# Reading a minibinder interface, step by step

The target is a bacterial DUF2239 domain-containing protein.

Target sequence: MSPDNPPTTLTVFFGFQRVAQGTKAEVLDQLRRRDDPGPYLVFDDQTGAQFDLDPRDLHALPPSPASPASGLNAGEAGALREHRENREHRDDAPRGVGRPKLGVVAREVTLLPRHWDWLGRQPGGASVALRKLVDDARHVHADRDTVRAAREATYRFMTAIAGDLPGFEEATRALFAGEEQRFGHLIEPWHADLRAHLKKLSAASWTPR

Starting minibinder: DDERAELAERMLSALFAGQRAVRRNRQEYQARRWAGGPPPPEEAERYDRREDLLFRLFRALMDFAR

Structure prediction before any mutation:
Amino acid sequence: MSPDNPPTTLTVFFGFQRVAQGTKAEVLDQLRRRDDPGPYLVFDDQTGAQFDLDPRDLHALPPSPASPASGLNAGEAGALREHRENREHRDDAPRGVGRPKLGVVAREVTLLPRHWDWLGRQPGGASVALRKLVDDARHVHADRDTVRAAREATYRFMTAIAGDLPGFEEATRALFAGEEQRFGHLIEPWHADLRAHLKKLSAASWTPR
Amino acid sequence: DDERAELAERMLSALFAGQRAVRRNRQEYQARRWAGGPPPPEEAERYDRREDLLFRLFRALMDFAR
Repeated sequence: MSPDNPPTTLTVFFGFQRVAQGTKAEVLDQLRRRDDPGPYLVFDDQTGAQFDLDPRDLHALPPSPASPASGLNAGEAGALREHRENREHRDDAPRGVGRPKLGVVAREVTLLPRHWDWLGRQPGGASVALRKLVDDARHVHADRDTVRAAREATYRFMTAIAGDLPGFEEATRALFAGEEQRFGHLIEPWHADLRAHLKKLSAASWTPR
Repeated sequence: DDERAELAERMLSALFAGQRAVRRNRQEYQARRWAGGPPPPEEAERYDRREDLLFRLFRALMDFAR
């Protein structure tokens, strides 16, 4: 939902062969160069869900680039403005009071007295302990969501394209059991393009214990 | 426990059979659509809803088995 999300990309199969990948527009361009009788199976790269591509979009000409092309922006791509010069710290510099160290920002936080007492007894003091607790909590939540999302994407894709292949049900059970080696063994006889995409989708589902 | 896991596996086998039926019907719809017929958009939405329902049942069964 956030505007920071990367654009949706799709992966397209004809039979078990991967034949296109990219944004919807990029996929349509790639498919227009082929003469397959269809149908294609099209999947969202993030969710593994099937996307019903409209075959009429293959016959439509892409929108013409606006002929009035005016876009000569020599706008400076200065590109990577060397983001922050990496000047080595001056280890011998006196500690400046008016400038915070890189990577931390002070904020006021109110906790109960027993929370401050506990934090103050932790190695490194309250500030260090609180950062570690927040980082740990963030990792736990992100890891669970990532594993679940990867497993679900793998399941959706595999059910749609490989559901009639020998070993499909056992591969599904191995996926949900977190058994990476068994999963890889079970899909080994499947088409190489199918295996490659399954390995890509499922990669985050096997970490960590 | 083991009894829960065994029941879940039997129910999961039934869900795989249902998923197979929905997948086959969707494949037939997609073949008609790609052969040049103008497919009704409501039919695609119906398959999406059935697949999502089956997925949610599968998730619930896997959670039950734990």

All structures and binding effects here are computed, and only experiments could confirm them.

## Step 1: Positions 16 and 26

The binder's F16 rests against target F168, E169 and T172, while its R26 forms a salt bridge with target D52 and touches Q50. What follows from mutating F to L at position 16 and R to V at position 26?

Prediction: Predicted binding is reduced, so the starting design remains the parent, the best design so far. L16 reaches target R173 but leaves F168, and V26 only grazes A160. Losing either the aromatic ring or the charge could be responsible.

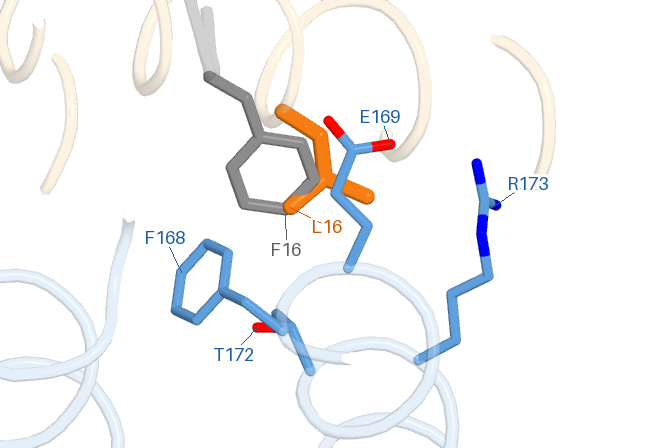
F to L at position 16 near target F168, E169, T172 and R173, with the old side chain gray, the new one orange and target residues blue. Each close-up shows one of several predicted models, with close polar atoms joined by dashes; a bond that most other predictions lack is treated as absent in the text.

## Step 2: Positions 16 and 55

Besides F16, the binder has F55, which lies against target E152, Y155 and R156. How does F to H at positions 16 and 55 fare?

Prediction: The pair reduces predicted binding and is dropped. The histidines keep the same neighbors, and H16 adds a hydrogen bond to target Y155, so the contacts offer little explanation. Perhaps one or both sites prefer a less polar side chain.

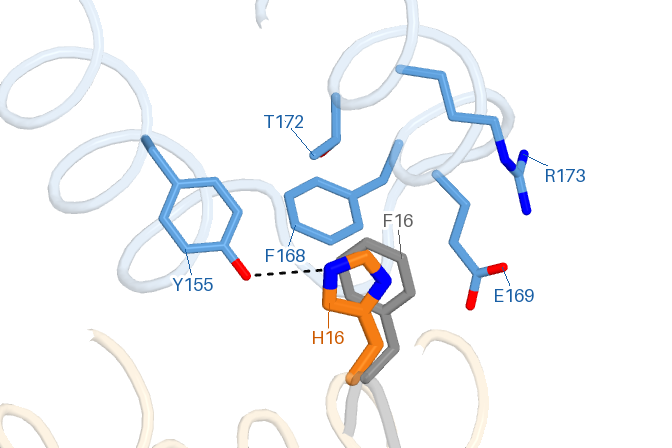
F to H at position 16, with target Y155, F168, E169 and T172.

## Step 3: Position 30

The binder's Q30 hydrogen-bonds to target Q50 and D52. What does Q to T at position 30 do?

Prediction: Predicted binding is improved, and this design becomes the parent. T30 keeps only the bond to Q50, but binder R33 and W34 gain hydrogen bonds to the backbone of target L53 and Y40, respectively. The shorter side chain may let this end of the first helix settle against the target's loops.

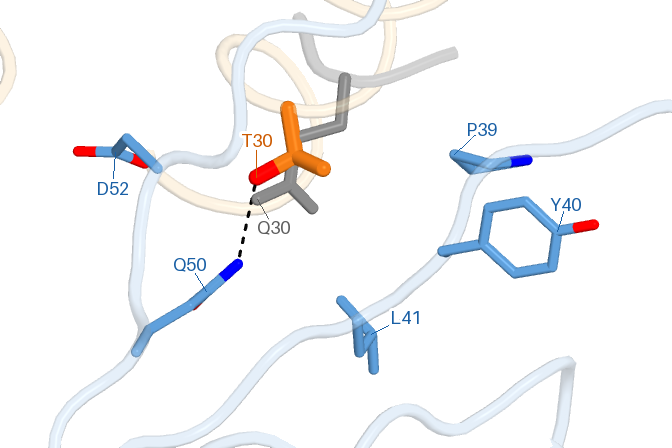
Q to T at position 30, with target L41, Q50 and D52.

## Step 4: Position 26

The binder's R26 still touches target Q50 and pairs with target D52. What happens with R to H at position 26?

Prediction: Predicted binding is reduced, and the parent stays. H26 hydrogen-bonds to Q50, while binder T30 loses its own bond there. Binder R33 now pairs with target D52, apparently without compensating. This lone mutation suggests that arginine's reach and charge matter at position 26.

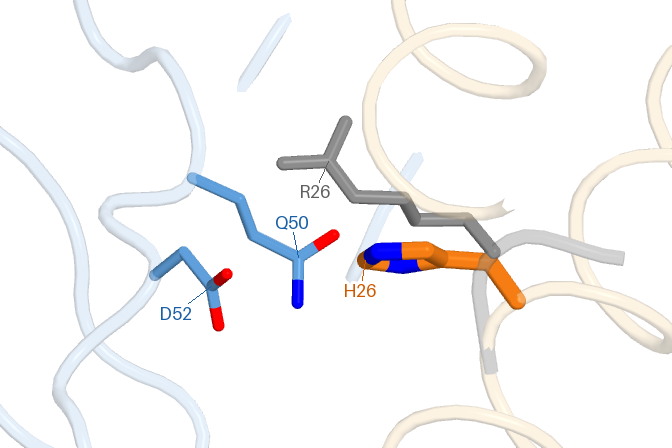
R to H at position 26, with target Q50 and D52.

## Step 5: Position 33

The binder's R33 lies against target D52 and hydrogen-bonds to the backbone of that residue and L53. What comes of R to H at position 33?

Prediction: Predicted binding is essentially unchanged, so the parent is kept. H33 retains the bond to target L53 and leans on P55. A backbone hydrogen bond needs no charge, which may explain why histidine serves.

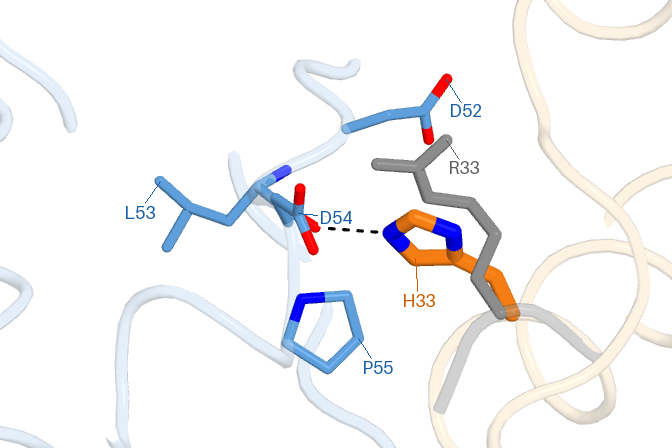
R to H at position 33, with target D52, L53 and P55.

## Step 6: Positions 12, 20 and 34

Binder L12 grazes target R173, and binder R20 pairs with E169. Binder W34 nestles among target P39, Y40, L53, P55 and L58, hydrogen-bonding to the Y40 backbone. What is the effect of L to Y at position 12, R to N at position 20 and W to L at position 34?

Prediction: Predicted binding is sharply reduced, and all three are discarded. Y12 packs against target R173, but N20 loses the salt bridge and L34 touches only P39. Leucine has neither tryptophan's broad ring nor its side-chain NH, a plausible cause, though the lost charge may contribute.

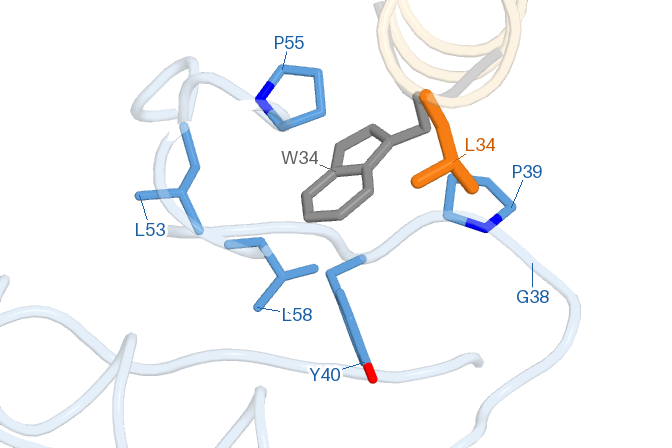
W to L at position 34, with target P39, Y40, L53, P55 and L58.

## Step 7: Positions 24, 26 and 30

Binder R24 brushes target D164, binder R26 pairs with target D52, and binder T30 bonds to Q50. What results from R to E at position 24, R to V at position 26 and T to V at position 30?

Prediction: A large reduction in predicted binding leaves the parent in place. E24 makes no lasting contact, V26 loses the salt bridge, and V30 touches target L41 but has no hydroxyl to offer Q50. Binder R33 also loses its backbone bonds. The polar network around target Q50 and D52 seems to unravel.

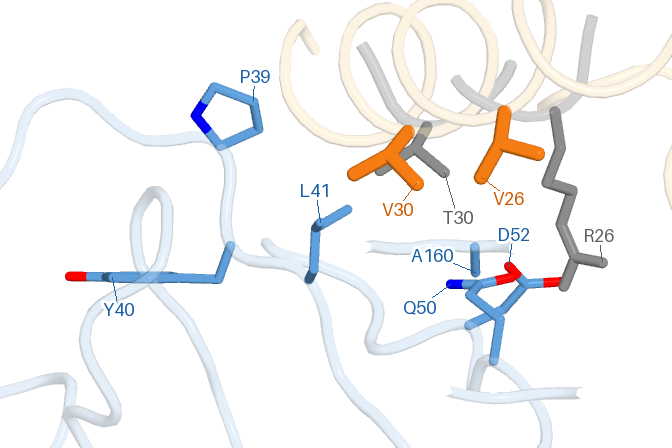
T to V at position 30 and R to V at position 26, with target L41, Q50, D52 and A160.

## Step 8: Positions 9 and 16

Binder E9 forms a salt bridge with target R173, near where binder F16 covers F168, E169 and T172. How does the design respond to E to M at position 9 and F to S at position 16?

Prediction: With predicted binding reduced, neither is kept. M9 touches target R173 without pairing with its charge, and little S16 hardly reaches E169. Lost packing is a likely cost, although F16 is never mutated alone.

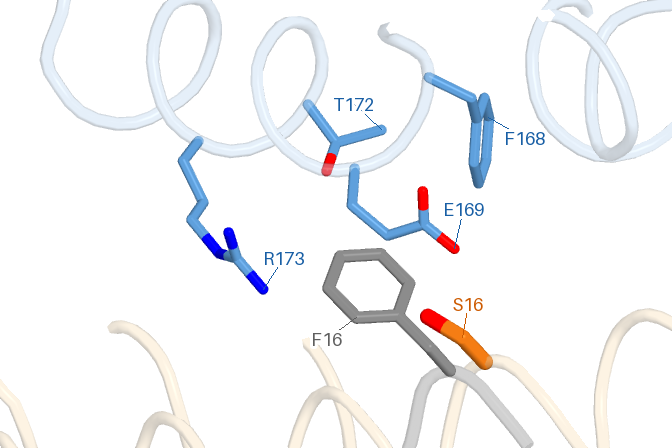
F to S at position 16, with target F168, E169, T172 and R173.

## Step 9: Positions 6, 12 and 23

Binder E6 has no stable contact, and binder L12 skims target R173. Binder R23 touches target A160, bonds to the G163 backbone and pairs with D164. What about E to R at position 6, L to I at position 12 and R to M at position 23?

Prediction: Predicted binding is about unchanged, and the parent stands. R6 and I12 remain peripheral. M23 lies across target T159, A160, G163 and D164, while binder R20 takes over the bonds to G163 and D164. Position 23 may therefore not need a charge.

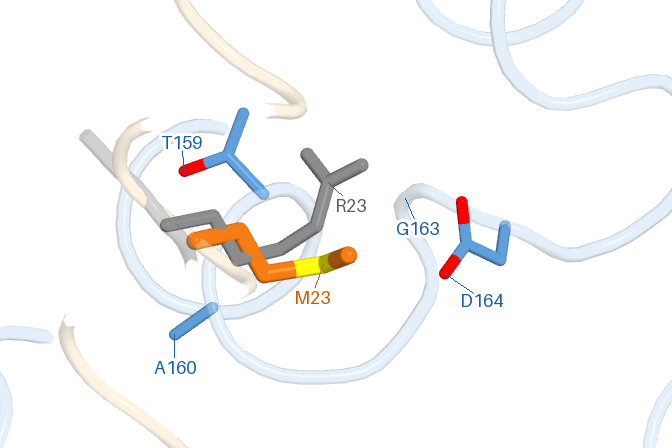
R to M at position 23, with target T159, A160, G163 and D164.

## Step 10: Positions 26, 36 and 58

Binder R26 pairs with target D52, loop residue G36 of the binder has no regular partner, and binder F58 rests on target Y155 and F176. Where do R to V at position 26, G to H at position 36 and F to M at position 58 lead?

Prediction: Predicted binding is greatly reduced, so the set is rejected. M58 keeps the same partners and H36 finds none, while V26 gives up the salt bridge. That loss is a suspect, as in step 4, but replacing a flexible glycine could also strain the loop.

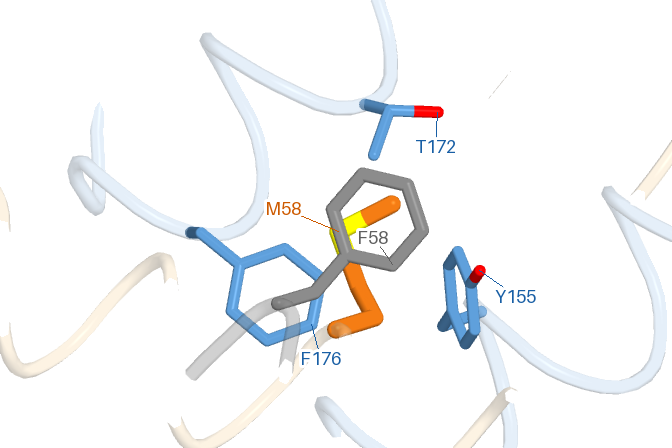
F to M at position 58, with target Y155 and F176.

## Step 11: Positions 55 and 59

On the binder's second helix, F55 contacts target E152, Y155 and F176, and R59 sits near the similarly charged target R148. What do F to M at position 55 and R to Q at position 59 bring?

Prediction: Together they improve predicted binding, giving a new parent. M55 fits against target E152, Y155 and R156, while Q59 hydrogen-bonds to R151 and touches F176. Relief of charge repulsion is a plausible reason, though methionine's flexibility may also help.

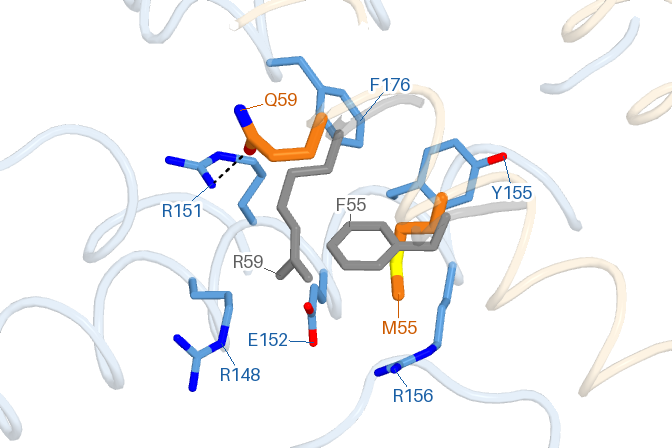
F to M at position 55 and R to Q at position 59, with target R148, R151, Y155 and F176.

## Step 12: Positions 23, 38 and 51

Binder R23 bonds to target G163 and D164, binder P38 touches target R56, and binder E51 now hydrogen-bonds to Y155. What follows R to F at position 23, P to Y at position 38 and E to S at position 51?

Prediction: Predicted binding is improved, and all three are carried forward. F23 covers target A160, G163 and D164, Y38 spans P55 and R56, and S51 only skims Y155 and T159. Binder Q19 and Q27 gain bonds to the backbone of target G163 and A160, respectively. Broader packing may outweigh the lost polar contacts, but no mutation can be credited alone.

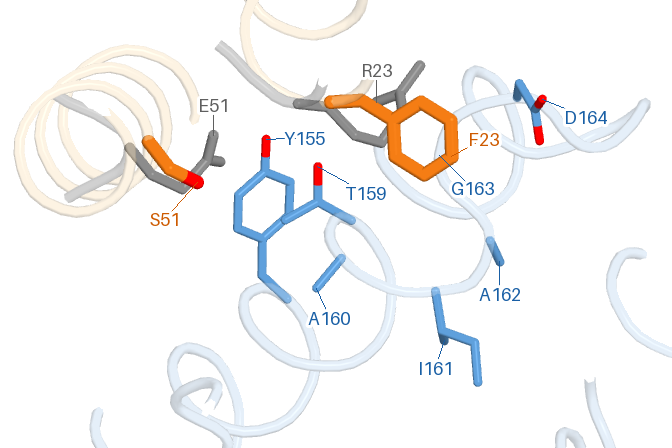
R to F at position 23 and E to S at position 51, with target Y155, A160, G163 and D164.

## Step 13: Positions 19 and 58

Binder Q19 hydrogen-bonds to target T159 and G163 and touches F168, while binder F58 lies on Y155 and F176. How do Q to I at position 19 and F to I at position 58 compare?

Prediction: They leave predicted binding roughly unchanged and are not adopted. I19 packs against target Y155, T159 and F168, and I58 keeps only F176. The new nonpolar contacts may offset what is lost.

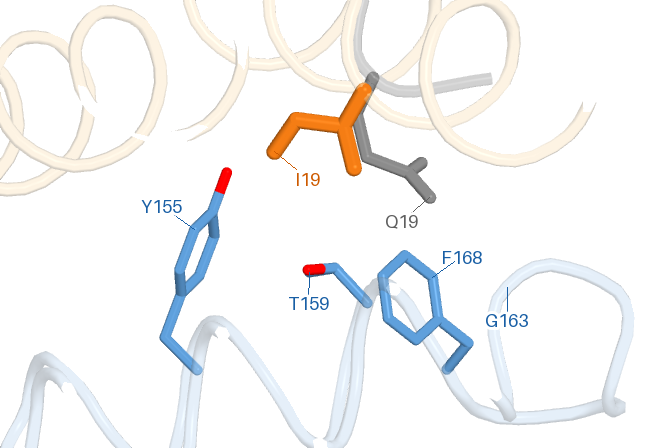
Q to I at position 19, with target Y155, T159, G163 and F168.

## Step 14: Positions 27, 29 and 62

Binder Q27 bonds to the backbone of target A160, binder Y29 grazes target D52, and binder M62 sits on F176 and A177. What happens with Q to Y at position 27, Y to K at position 29 and M to V at position 62?

Prediction: Predicted binding is strongly reduced, and the parent is retained. Y27 trades its hydrogen bond for contact with target L41, K29 has no steady partner, and V62 keeps the same neighbors. Binder Q19 and R33 also lose bonds to the target's backbone, so a bulky Y27 may be displacing the helix. The cause is not isolated.

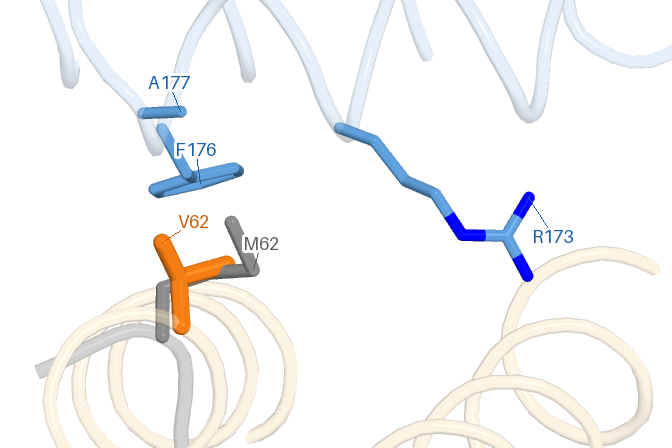
M to V at position 62, with target F176 and A177.

## Step 15: Positions 52 and 58

The binder's own D52 pairs with target R156, and its F58 contacts target Y155 and F176. What is the result of D to E at position 52 and F to M at position 58?

Prediction: Predicted binding is largely unchanged, so the parent stays. E52 preserves the salt bridge and M58 keeps the same partners. Methionine seems acceptable here, which points toward the other mutations in step 10.

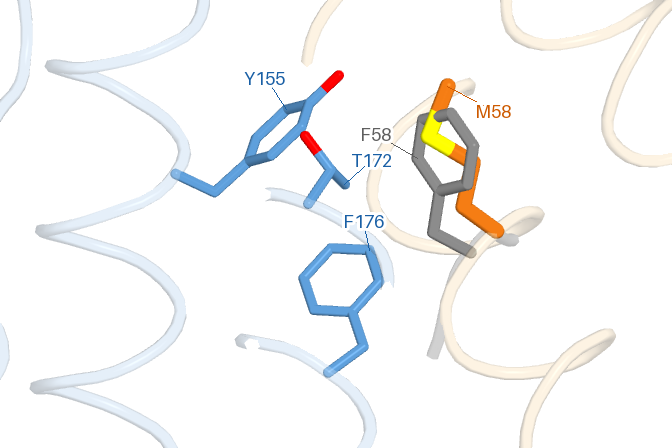
F to M at position 58, with target Y155, T172 and F176.

## The resulting design

The best design comes from step 12 and carries F23, T30, Y38, S51, M55 and Q59. Its predicted binding is greatly improved over the start, and its interface is modelled with confidence.

Final sequence: DDERAELAERMLSALFAGQRAVFRNRQEYTARRWAGGYPPPEEAERYDRRSDLLMRLFQALMDFAR

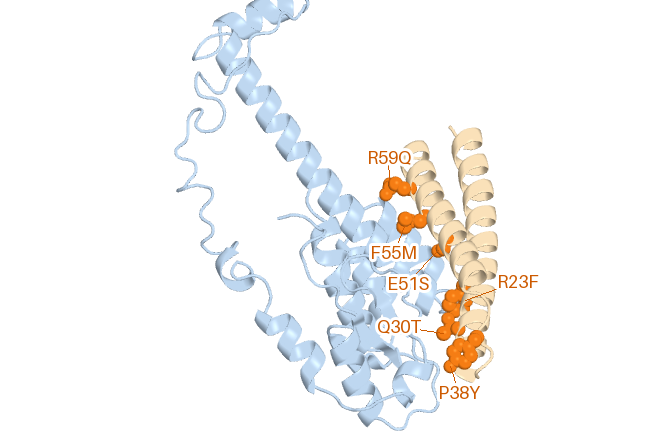
The final complex, with the target pale blue, the binder pale orange and side chains that differ from the start as orange spheres.

## What this target wants

Around target Q50 and D52, the predictions favor arginine at binder position 26 and a small, polar threonine at 30, the best-isolated findings. Mutations made in groups suggest keeping large aromatics at binder positions 16 and 34, and the partners binder E9, R20 and Q27 for target R173, E169 and the A160 backbone. Rings at binder positions 23 and 38 also appear suitable.

Against target Y155 and F176, the predictions favor nonpolar side chains at binder positions 55, 58 and 62, with some latitude at 58, and a neutral, polar residue at 59. They argue against shortening binder R26, shrinking F16 or W34, and placing positive charge near target R148.